Scientist: Which surface of the target does the binder cover?

Colleague: An arginine-rich patch where a loop runs into a helix, on a Roadblock/LAMTOR2 domain-containing protein from a Myxococcales bacterium. Every structure and binding outcome here comes from a model, not a measurement.

Scientist: The target sequence is MASERIQERVTSLLAATNDAGGYPSSLVCTQDGLVIASAGEDEAEYTAAVVSLFDDVLVRARRDLGFTDVDEVALLDPARGRTVIRPLPLDSGQTLFLVVKVPPRATWRRHTNILRKQLAEILETLVREAS

The starting 94-residue minibinder is SSEIEEQIIKDLVEEYFQKGKLSKEDIKEIYQDYKGDGISYEEAEEAFKRLNKTFNLFKKDGDTFKLLKKAENESKYESKDEVISELDDFLDQQ

Structure prediction before any mutation:
């Protein structure tokens, strides 16, 4: 019941962000690639599985390459645009991933900065209830 | 123009159409998304002025900025989508 309400709220924010930015799809997933919510494209599970491989890369970038933070990862296919992966750290210490498919010529930083703030508020409630 | 500058000008156009004007605060917030939270109002305005020399879309109107064609009293006002389409056409010709 509460989990379904949170998922509906996150899905609505993803859909509204897709409409505002012109994104064919977006999703939120865990570090293990579990999709929490998605809007748009049907293949969210395949995307989340690929995205989960980057969690270890982000840890190693901080530890071994001296990054203070990794704020985004972008997979550029020149013909299709970008898959943009932005960490969504929660106060609980858990990090989720926000993933947005961005067509050529579309911008993403303003919309996803706004969305991460909105999502953090909602998803902290979910994480507290699950622990 | 760089890819970052192209993204910034598009975000500025979107903000203008959302609010009907473009304030110094709007400009600073948009530049923060690209240049980091430490940018000052003065630095953001200077960057905006240089960007606007390239794209020539905005003019000063008191303490805010307005889209040039609207501020020139054109009887027909272009929509956001028309301005973005014209920007894309301009960029394709570069």
């Amino acid at each position: 019941m509460a989990s379904e309400r949170i998922q509906e709220r996150v899905t609505s924010l993803l859909a509204a962000t897709n409409d505002a930015g012109g994104y064919p799809s977006s999703l939120v997933c865990t570090q293990d690639g579990l999709v929490i919510a998605s809007a748009g494209e049907d293949e969210a599970e395949y995307t989340a599985a690929v995205v989960s491989l980057f969690d270890d890369v982000l840890v190693r970038a901080r530890r071994d390459l001296g990054f203070t933070d990794v704020d985004e990862v972008a997979l550029l296919d020149p013909a299709r645009g970008r898959t943009v992966i932005r960490p969504l750290p929660l106060d609980s210490g858990q990090t989720l991933f926000l993933v947005v498919k961005v067509p050529p010529r579309a911008t993403w930083r303003r919309h996803t900065n706004i969305l991460r703030k909105q999502l953090a508020e909602i998803l902290e409630t979910l994480v507290r209830e699950a622990s | 123009s760089s890819e970052i500058e192209e993204q910034i000008i598009k975000d500025l156009v979107e903000e203008y159409f959302q609010k009907g004007k473009l304030s110094k605060e709007d400009i600073k917030e948009i530049y923060q998304d690209y240049k980091g939270d430490g940018i000052s109002y003065e630095e953001a305005e200077e960057a905006f002025k240089r960007l606007n020399k390239t794209f020539n879309l905005f003019k000063k109107d008191g303490d805010t900025f307005k889209l040039l064609k609207k501020a020139e009293n054109e009887s027909k006002y272009e929509s956001k989508d028309e301005v973005i389409s014209e920007l894309d056409d301009f960029l394709d010709q570069q």

What does Q18R + D33A in the binder do to predicted affinity?

Colleague: It raises it, giving a new working design. D33 paired with target R110 and hydrogen-bonded to N113. A33 gives up the salt bridge but nestles against target R110 and I114, holding N113 through its backbone. R18 brings a like charge near R110, so the snug alanine seems the likelier help, though the swaps come together.

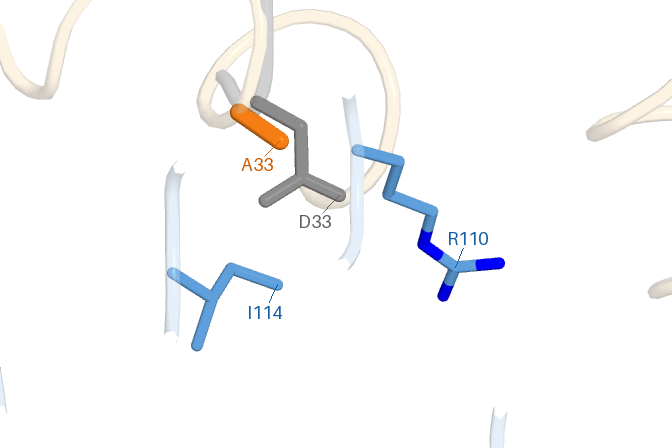
D33A beside target R110 and I114, with the old binder laid onto the new pose; old side chains are gray, new ones orange and target residues blue. Only one of the repeated predictions is pictured each time, with dashes for its possible hydrogen bonds; only those that persist from model to model count as bonds in the text.

Scientist: What is expected of A33D + K49N, relative to that working design?

Colleague: Binding is likely impaired. D33 regains its salt bridge to target R110 but loses I114, and the pose shifts. Position 49 has no lasting contact either way, which suggests that fit at 33 matters more than charge pairing.

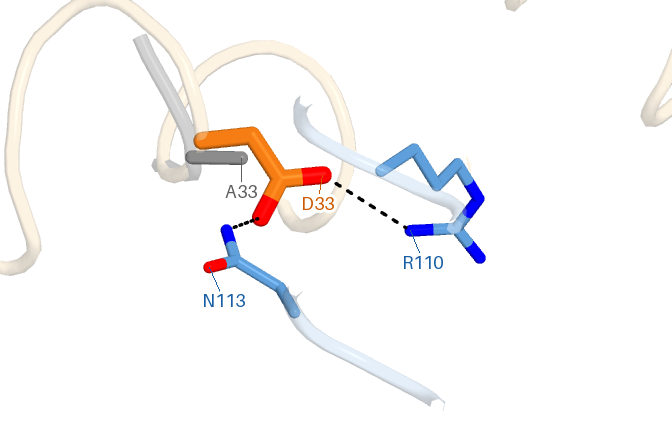
A33D beside target R110 and N113, with the old binder laid onto the new pose.

Scientist: Would E6R + E14F + D37N disrupt binding?

Colleague: Yes, severely, in the prediction, and no reliable pose emerges. Binder E6 and E14 had no steady contacts, whereas D37 paired with target K117. Neutral asparagine cannot form that salt bridge, making it one suspect.

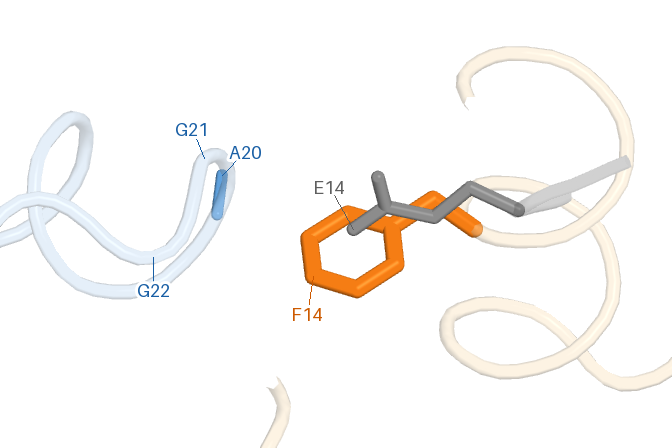
E14F with target A20, G21 and G22.

Scientist: Which is predicted to bind more tightly, Q7H + A33Q + S85W or the working design?

Colleague: Neither; they look equivalent, so nothing carries forward. Q7 hydrogen-bonded to the backbone of target W108 and R109; H7 still lies against T107 and W108 and bonds to R109. Q33 loses target I114 but adds a hydrogen bond to N113, perhaps compensating. W85, like the serine, only grazes target R105.

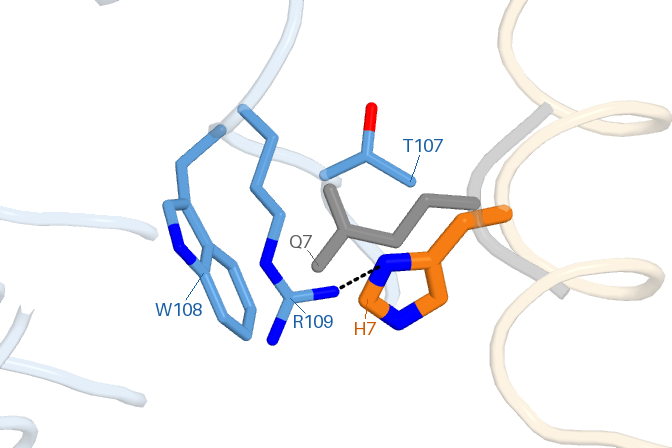
Q7H beside target T107, W108 and R109.

Scientist: What's the modelled outcome of E14R + I30R?

Colleague: A large reduction, with no trustworthy placement. Binder I30 rested against target R110, so an arginine there probably replaces a nonpolar contact with repulsion. R14 adds further positive charge near an already positive patch.

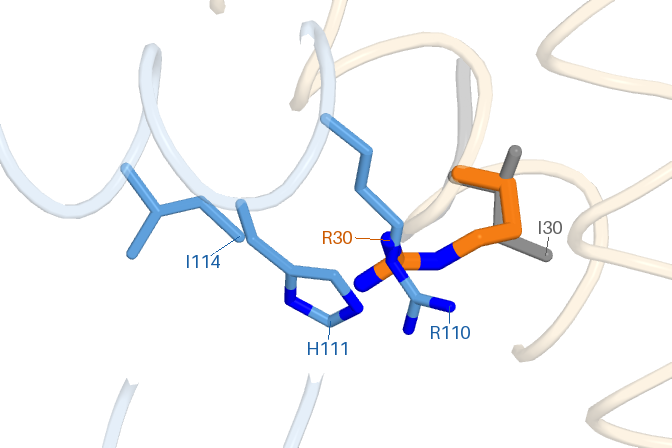
I30R near target R110, H111 and I114, laid onto the earlier design's pose.

Scientist: Does I30M + Y34Q weaken or strengthen the predicted grip?

Colleague: It weakens it greatly. M30 keeps isoleucine's contact with target R110. But Y34 lay against both R109 and R110, and Q34 reaches only R110. Binder E3 also loses its salt bridge to R109. An aromatic ring offers arginines a broad face, which glutamine probably cannot replace.

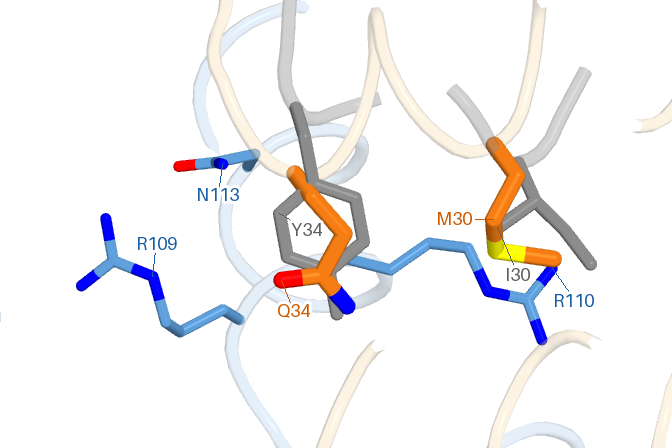
Y34Q and I30M beside target R109, R110 and N113.

Scientist: What does A33I + D37E do to computed affinity?

Colleague: It lowers it. The pose shifts, with I33 meeting target R109 and R110 but losing I114 and N113. E37 keeps its charge yet no longer pairs with target K117. The branched bulk at 33 or the longer acid at 37 could be responsible.

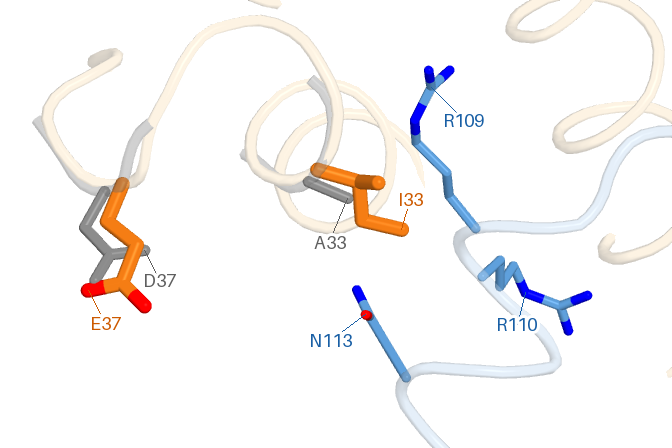
A33I and D37E near target R109, R110 and N113, with the old binder laid onto the new pose.

Scientist: How is Q7D + K66N expected to compare with the working design?

Colleague: It is likely impaired. D7 gains a salt bridge to target R109 but loses glutamine's backbone hydrogen bonds and its contact with W108, perhaps being too short. Binder D37 also trades target K117 for other partners. Position 66 stays off the interface.

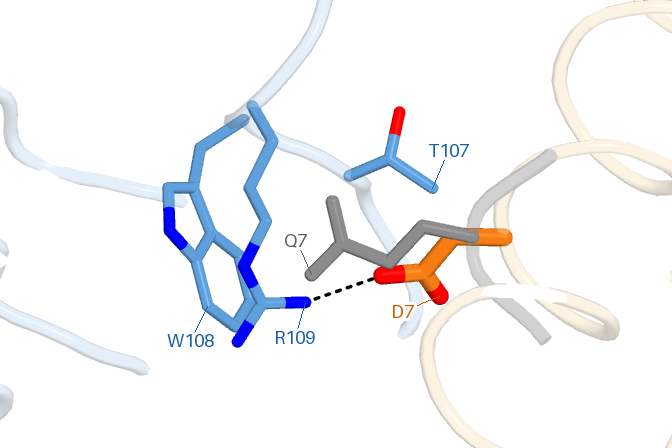
Q7D beside target T107, W108 and R109.

Scientist: Would Q7W + S85W disrupt binding?

Colleague: Yes, predicted binding falls. W7 covers target T107, W108 and R109 but makes none of glutamine's hydrogen bonds. W85 now leans on target R105, while binder D37 again loses K117. With histidine tolerated, I infer that position 7 needs both contact with W108 and hydrogen bonding.

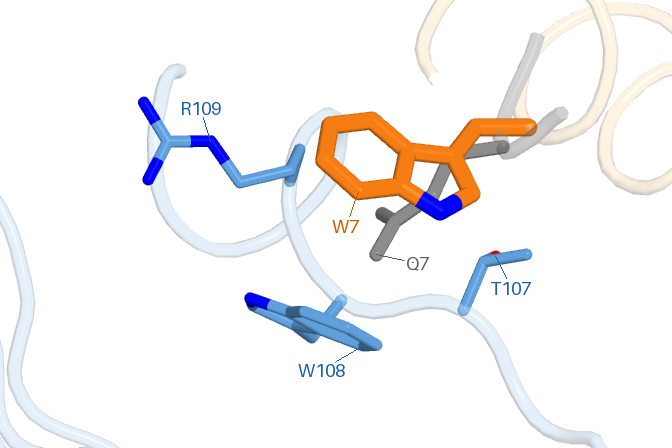
Q7W beside target T107, W108 and R109.

Scientist: Which does the model rate tighter, Y34W + D88T or the working design?

Colleague: The working design, by far; the variant has no dependable pose. Tryptophan may be too large for tyrosine's place against target R109 and R110, and threonine cannot keep D88's salt bridge to target R105. Either could explain it.

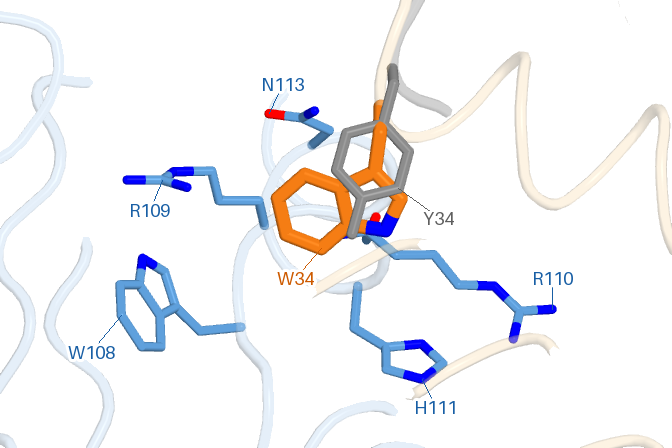
Y34W near target W108, R109, R110, H111 and N113, laid onto the earlier design's pose.

Scientist: What's the predicted outcome of Y34F + D88L?

Colleague: A steep reduction, with the placement again uncertain. Phenylalanine keeps the ring that met target R109 and R110, removing only the hydroxyl. That makes losing the acid opposite target R105 a plausible cause, although the hydroxyl could matter too.

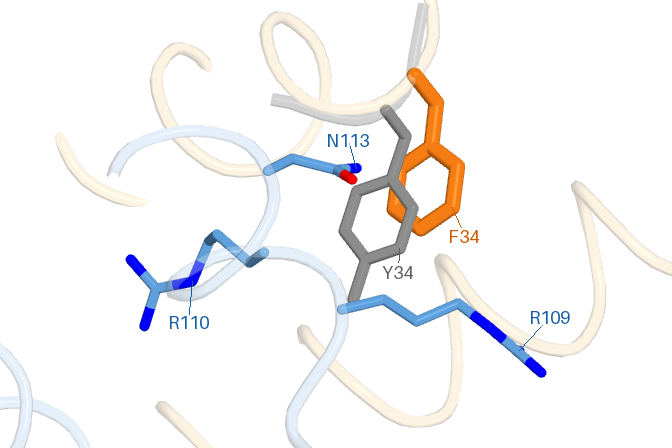
Y34F with target R109, R110 and N113.

Scientist: Does K10Y + D11S + Y31F weaken or strengthen the modelled grip?

Colleague: It weakens it sharply. Y10 touches target T107 as lysine did, and position 31 makes no steady contact. D11 hydrogen-bonded to T107 and sat against R110, whereas the smaller, uncharged S11 just brushes them, which may loosen that helix. Salt bridges to target R109 and K117 also disappear.

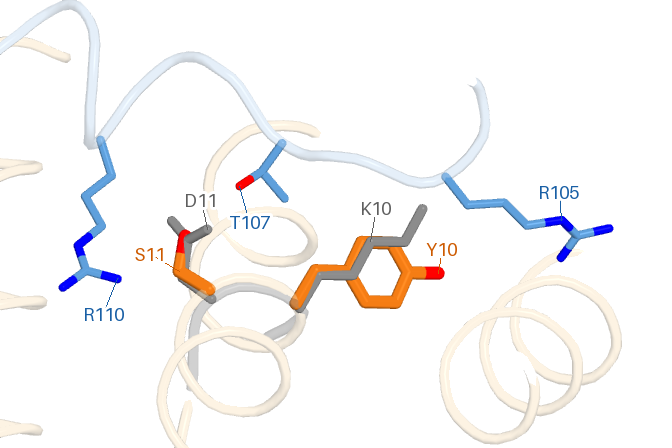
D11S and K10Y beside target R105, T107 and R110.

Scientist: What does D11H + Y34N do to predicted affinity?

Colleague: It lowers it greatly, and the model cannot place the binder with confidence. The swaps remove the acid bonded to target T107 and the ring against R109 and R110. Both touched R110, so it may lose support from two binder helices at once.

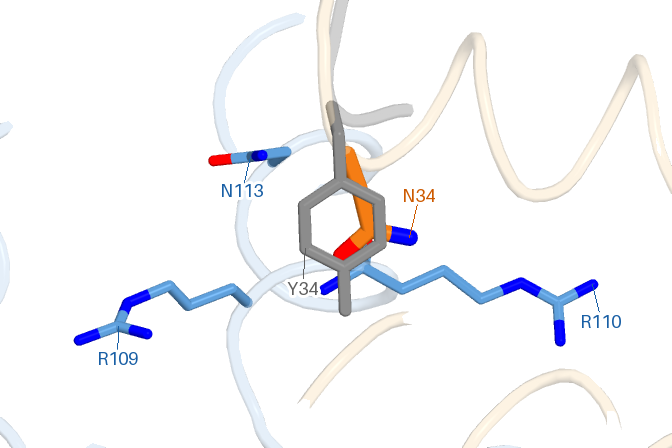
Y34N near target R109, R110 and N113, laid onto the earlier design's pose.

Scientist: What is expected of S79N + I84L + S85D?

Colleague: Binding is likely improved, and this becomes the working design. L84 keeps isoleucine's contact with target R105 and adds a backbone hydrogen bond. D85 forms a salt bridge where serine scarcely reached, and position 79 stays clear of the target. Enclosing R105 more fully probably helps, though no single swap can be credited.

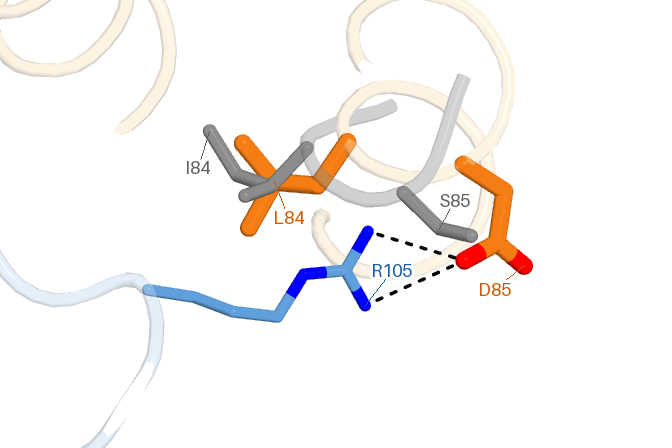
I84L and S85D beside target R105.

Scientist: Would E3D + R18L + A33R disrupt binding?

Colleague: Yes, predicted binding drops heavily, with no convincing pose. E3 paired with target R109, which a shorter aspartate may not reach. R18 hydrogen-bonded to the backbone of target A20, something leucine's side chain cannot do. And R33 puts a long, positive side chain where alanine fitted against target R110 and I114, plausibly causing both crowding and repulsion.

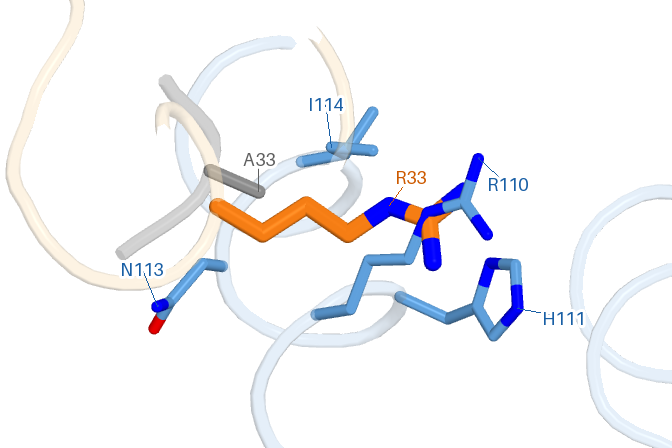
A33R near target R110, H111, N113 and I114, laid onto the earlier design's pose.

Scientist: Which is predicted to bind more tightly, E14F + E86D or the working design?

Colleague: The variant, so both swaps carry forward. F14 skims target R105, A106 and T107, where glutamate had no steady partner, and position 86 remains out of contact. So light a touch hardly explains the gain. It does suggest that E14F alone did not sink the earlier round with E6R and D37N.

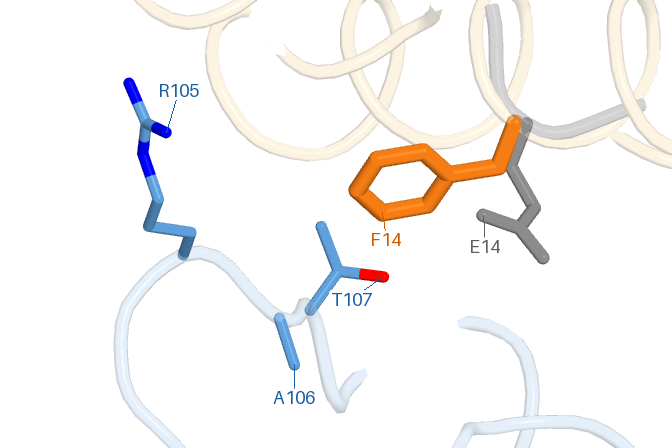
E14F beside target R105, A106 and T107.

Scientist: What's the computed outcome of G36A + D37N?

Colleague: A large reduction, and the binder's position is left in doubt. Asparagine again removes the charge that paired D37 with target K117. G36 had no steady contact, but glycine can adopt backbone angles that alanine resists, so this binder loop might also change shape.

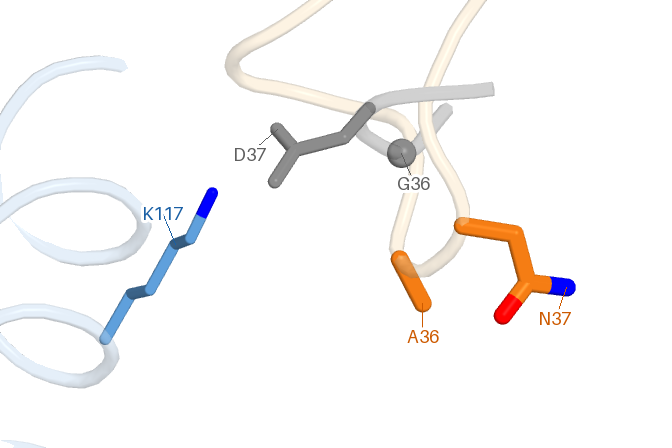
D37N and G36A near target K117, laid onto the earlier design's pose.

Scientist: Does K10F + D37N + L68Q weaken or strengthen the predicted grip?

Colleague: It weakens it drastically, again without a reliable pose. K10 rested on target T107, where a rigid ring may fit less well, and L68 had no lasting target contact. Every variant so far with D37N has fared this way, which points to the salt bridge with target K117, although that swap never appears alone.

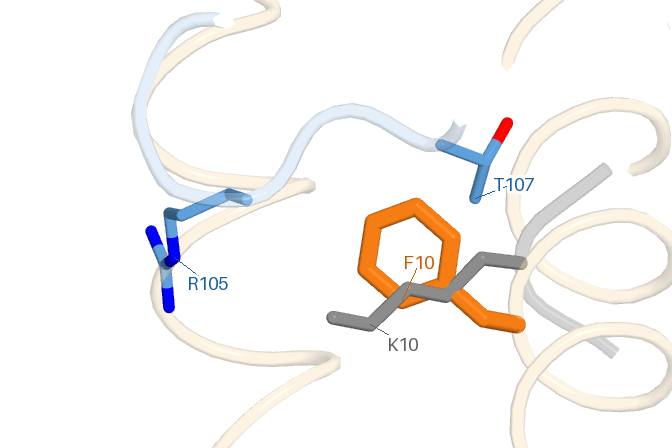
K10F near target R105 and T107, laid onto the earlier design's pose.

Scientist: What does Q7M + L84D + D88Y do to modelled affinity?

Colleague: It lowers it greatly, leaving no credible placement. Methionine cannot make Q7's hydrogen bonds to the backbone of target W108 and R109. Around target R105, D84 removes leucine's nonpolar surface and Y88 removes a salt bridge. The new acid at 84 apparently does not make up for these losses.

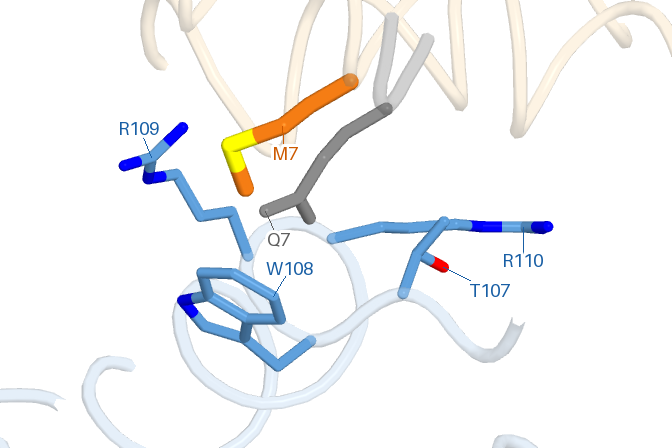
Q7M near target T107, W108, R109 and R110, laid onto the earlier design's pose.

Scientist: Which design comes out best overall?

Colleague: The one carrying E14F + Q18R + D33A + S79N + I84L + S85D + E86D. It is predicted to bind far better than the start, with a confidently modelled interface.

Its sequence is SSEIEEQIIKDLVFEYFRKGKLSKEDIKEIYQAYKGDGISYEEAEEAFKRLNKTFNLFKKDGDTFKLLKKAENESKYENKDEVLDDLDDFLDQQ

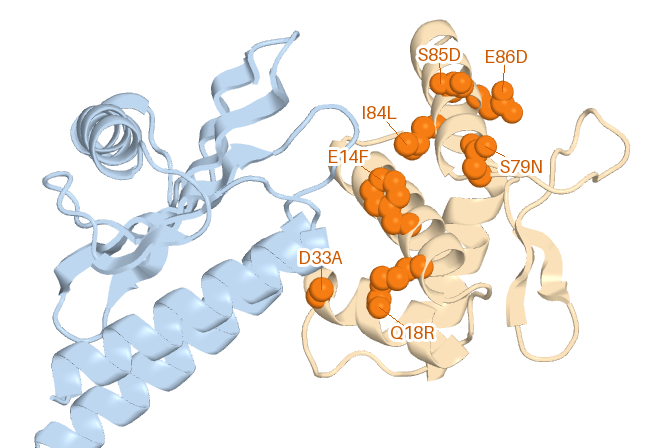
The whole final complex, with the target pale blue, the binder pale orange and the side chains that differ from the start as orange spheres.

Scientist: So what does this target want from a binder?

Colleague: The predictions favor acids facing its positive residues, backed by close-fitting side chains. Binder D81, D85 and D88 surround target R105, with L84 lying against it. Binder E3 pairs with target R109, E15 with R110 and D37 with K117. At the centre, they favor a hydrogen-bonding glutamine or perhaps histidine at 7, aspartate at 11 against target T107, a nonpolar residue at 30, a small alanine at 33 beside target I114, and tyrosine at 34 across R109 and R110.

They disfavor arginine at 30 or 33, replacing Y34, and removing the acid at 11, 37 or 88. Nor is an acid welcome everywhere: variants with aspartate at 7 or 33 gain a salt bridge yet are predicted to bind less well. Since the swaps always come in groups, each of these preferences remains an inference.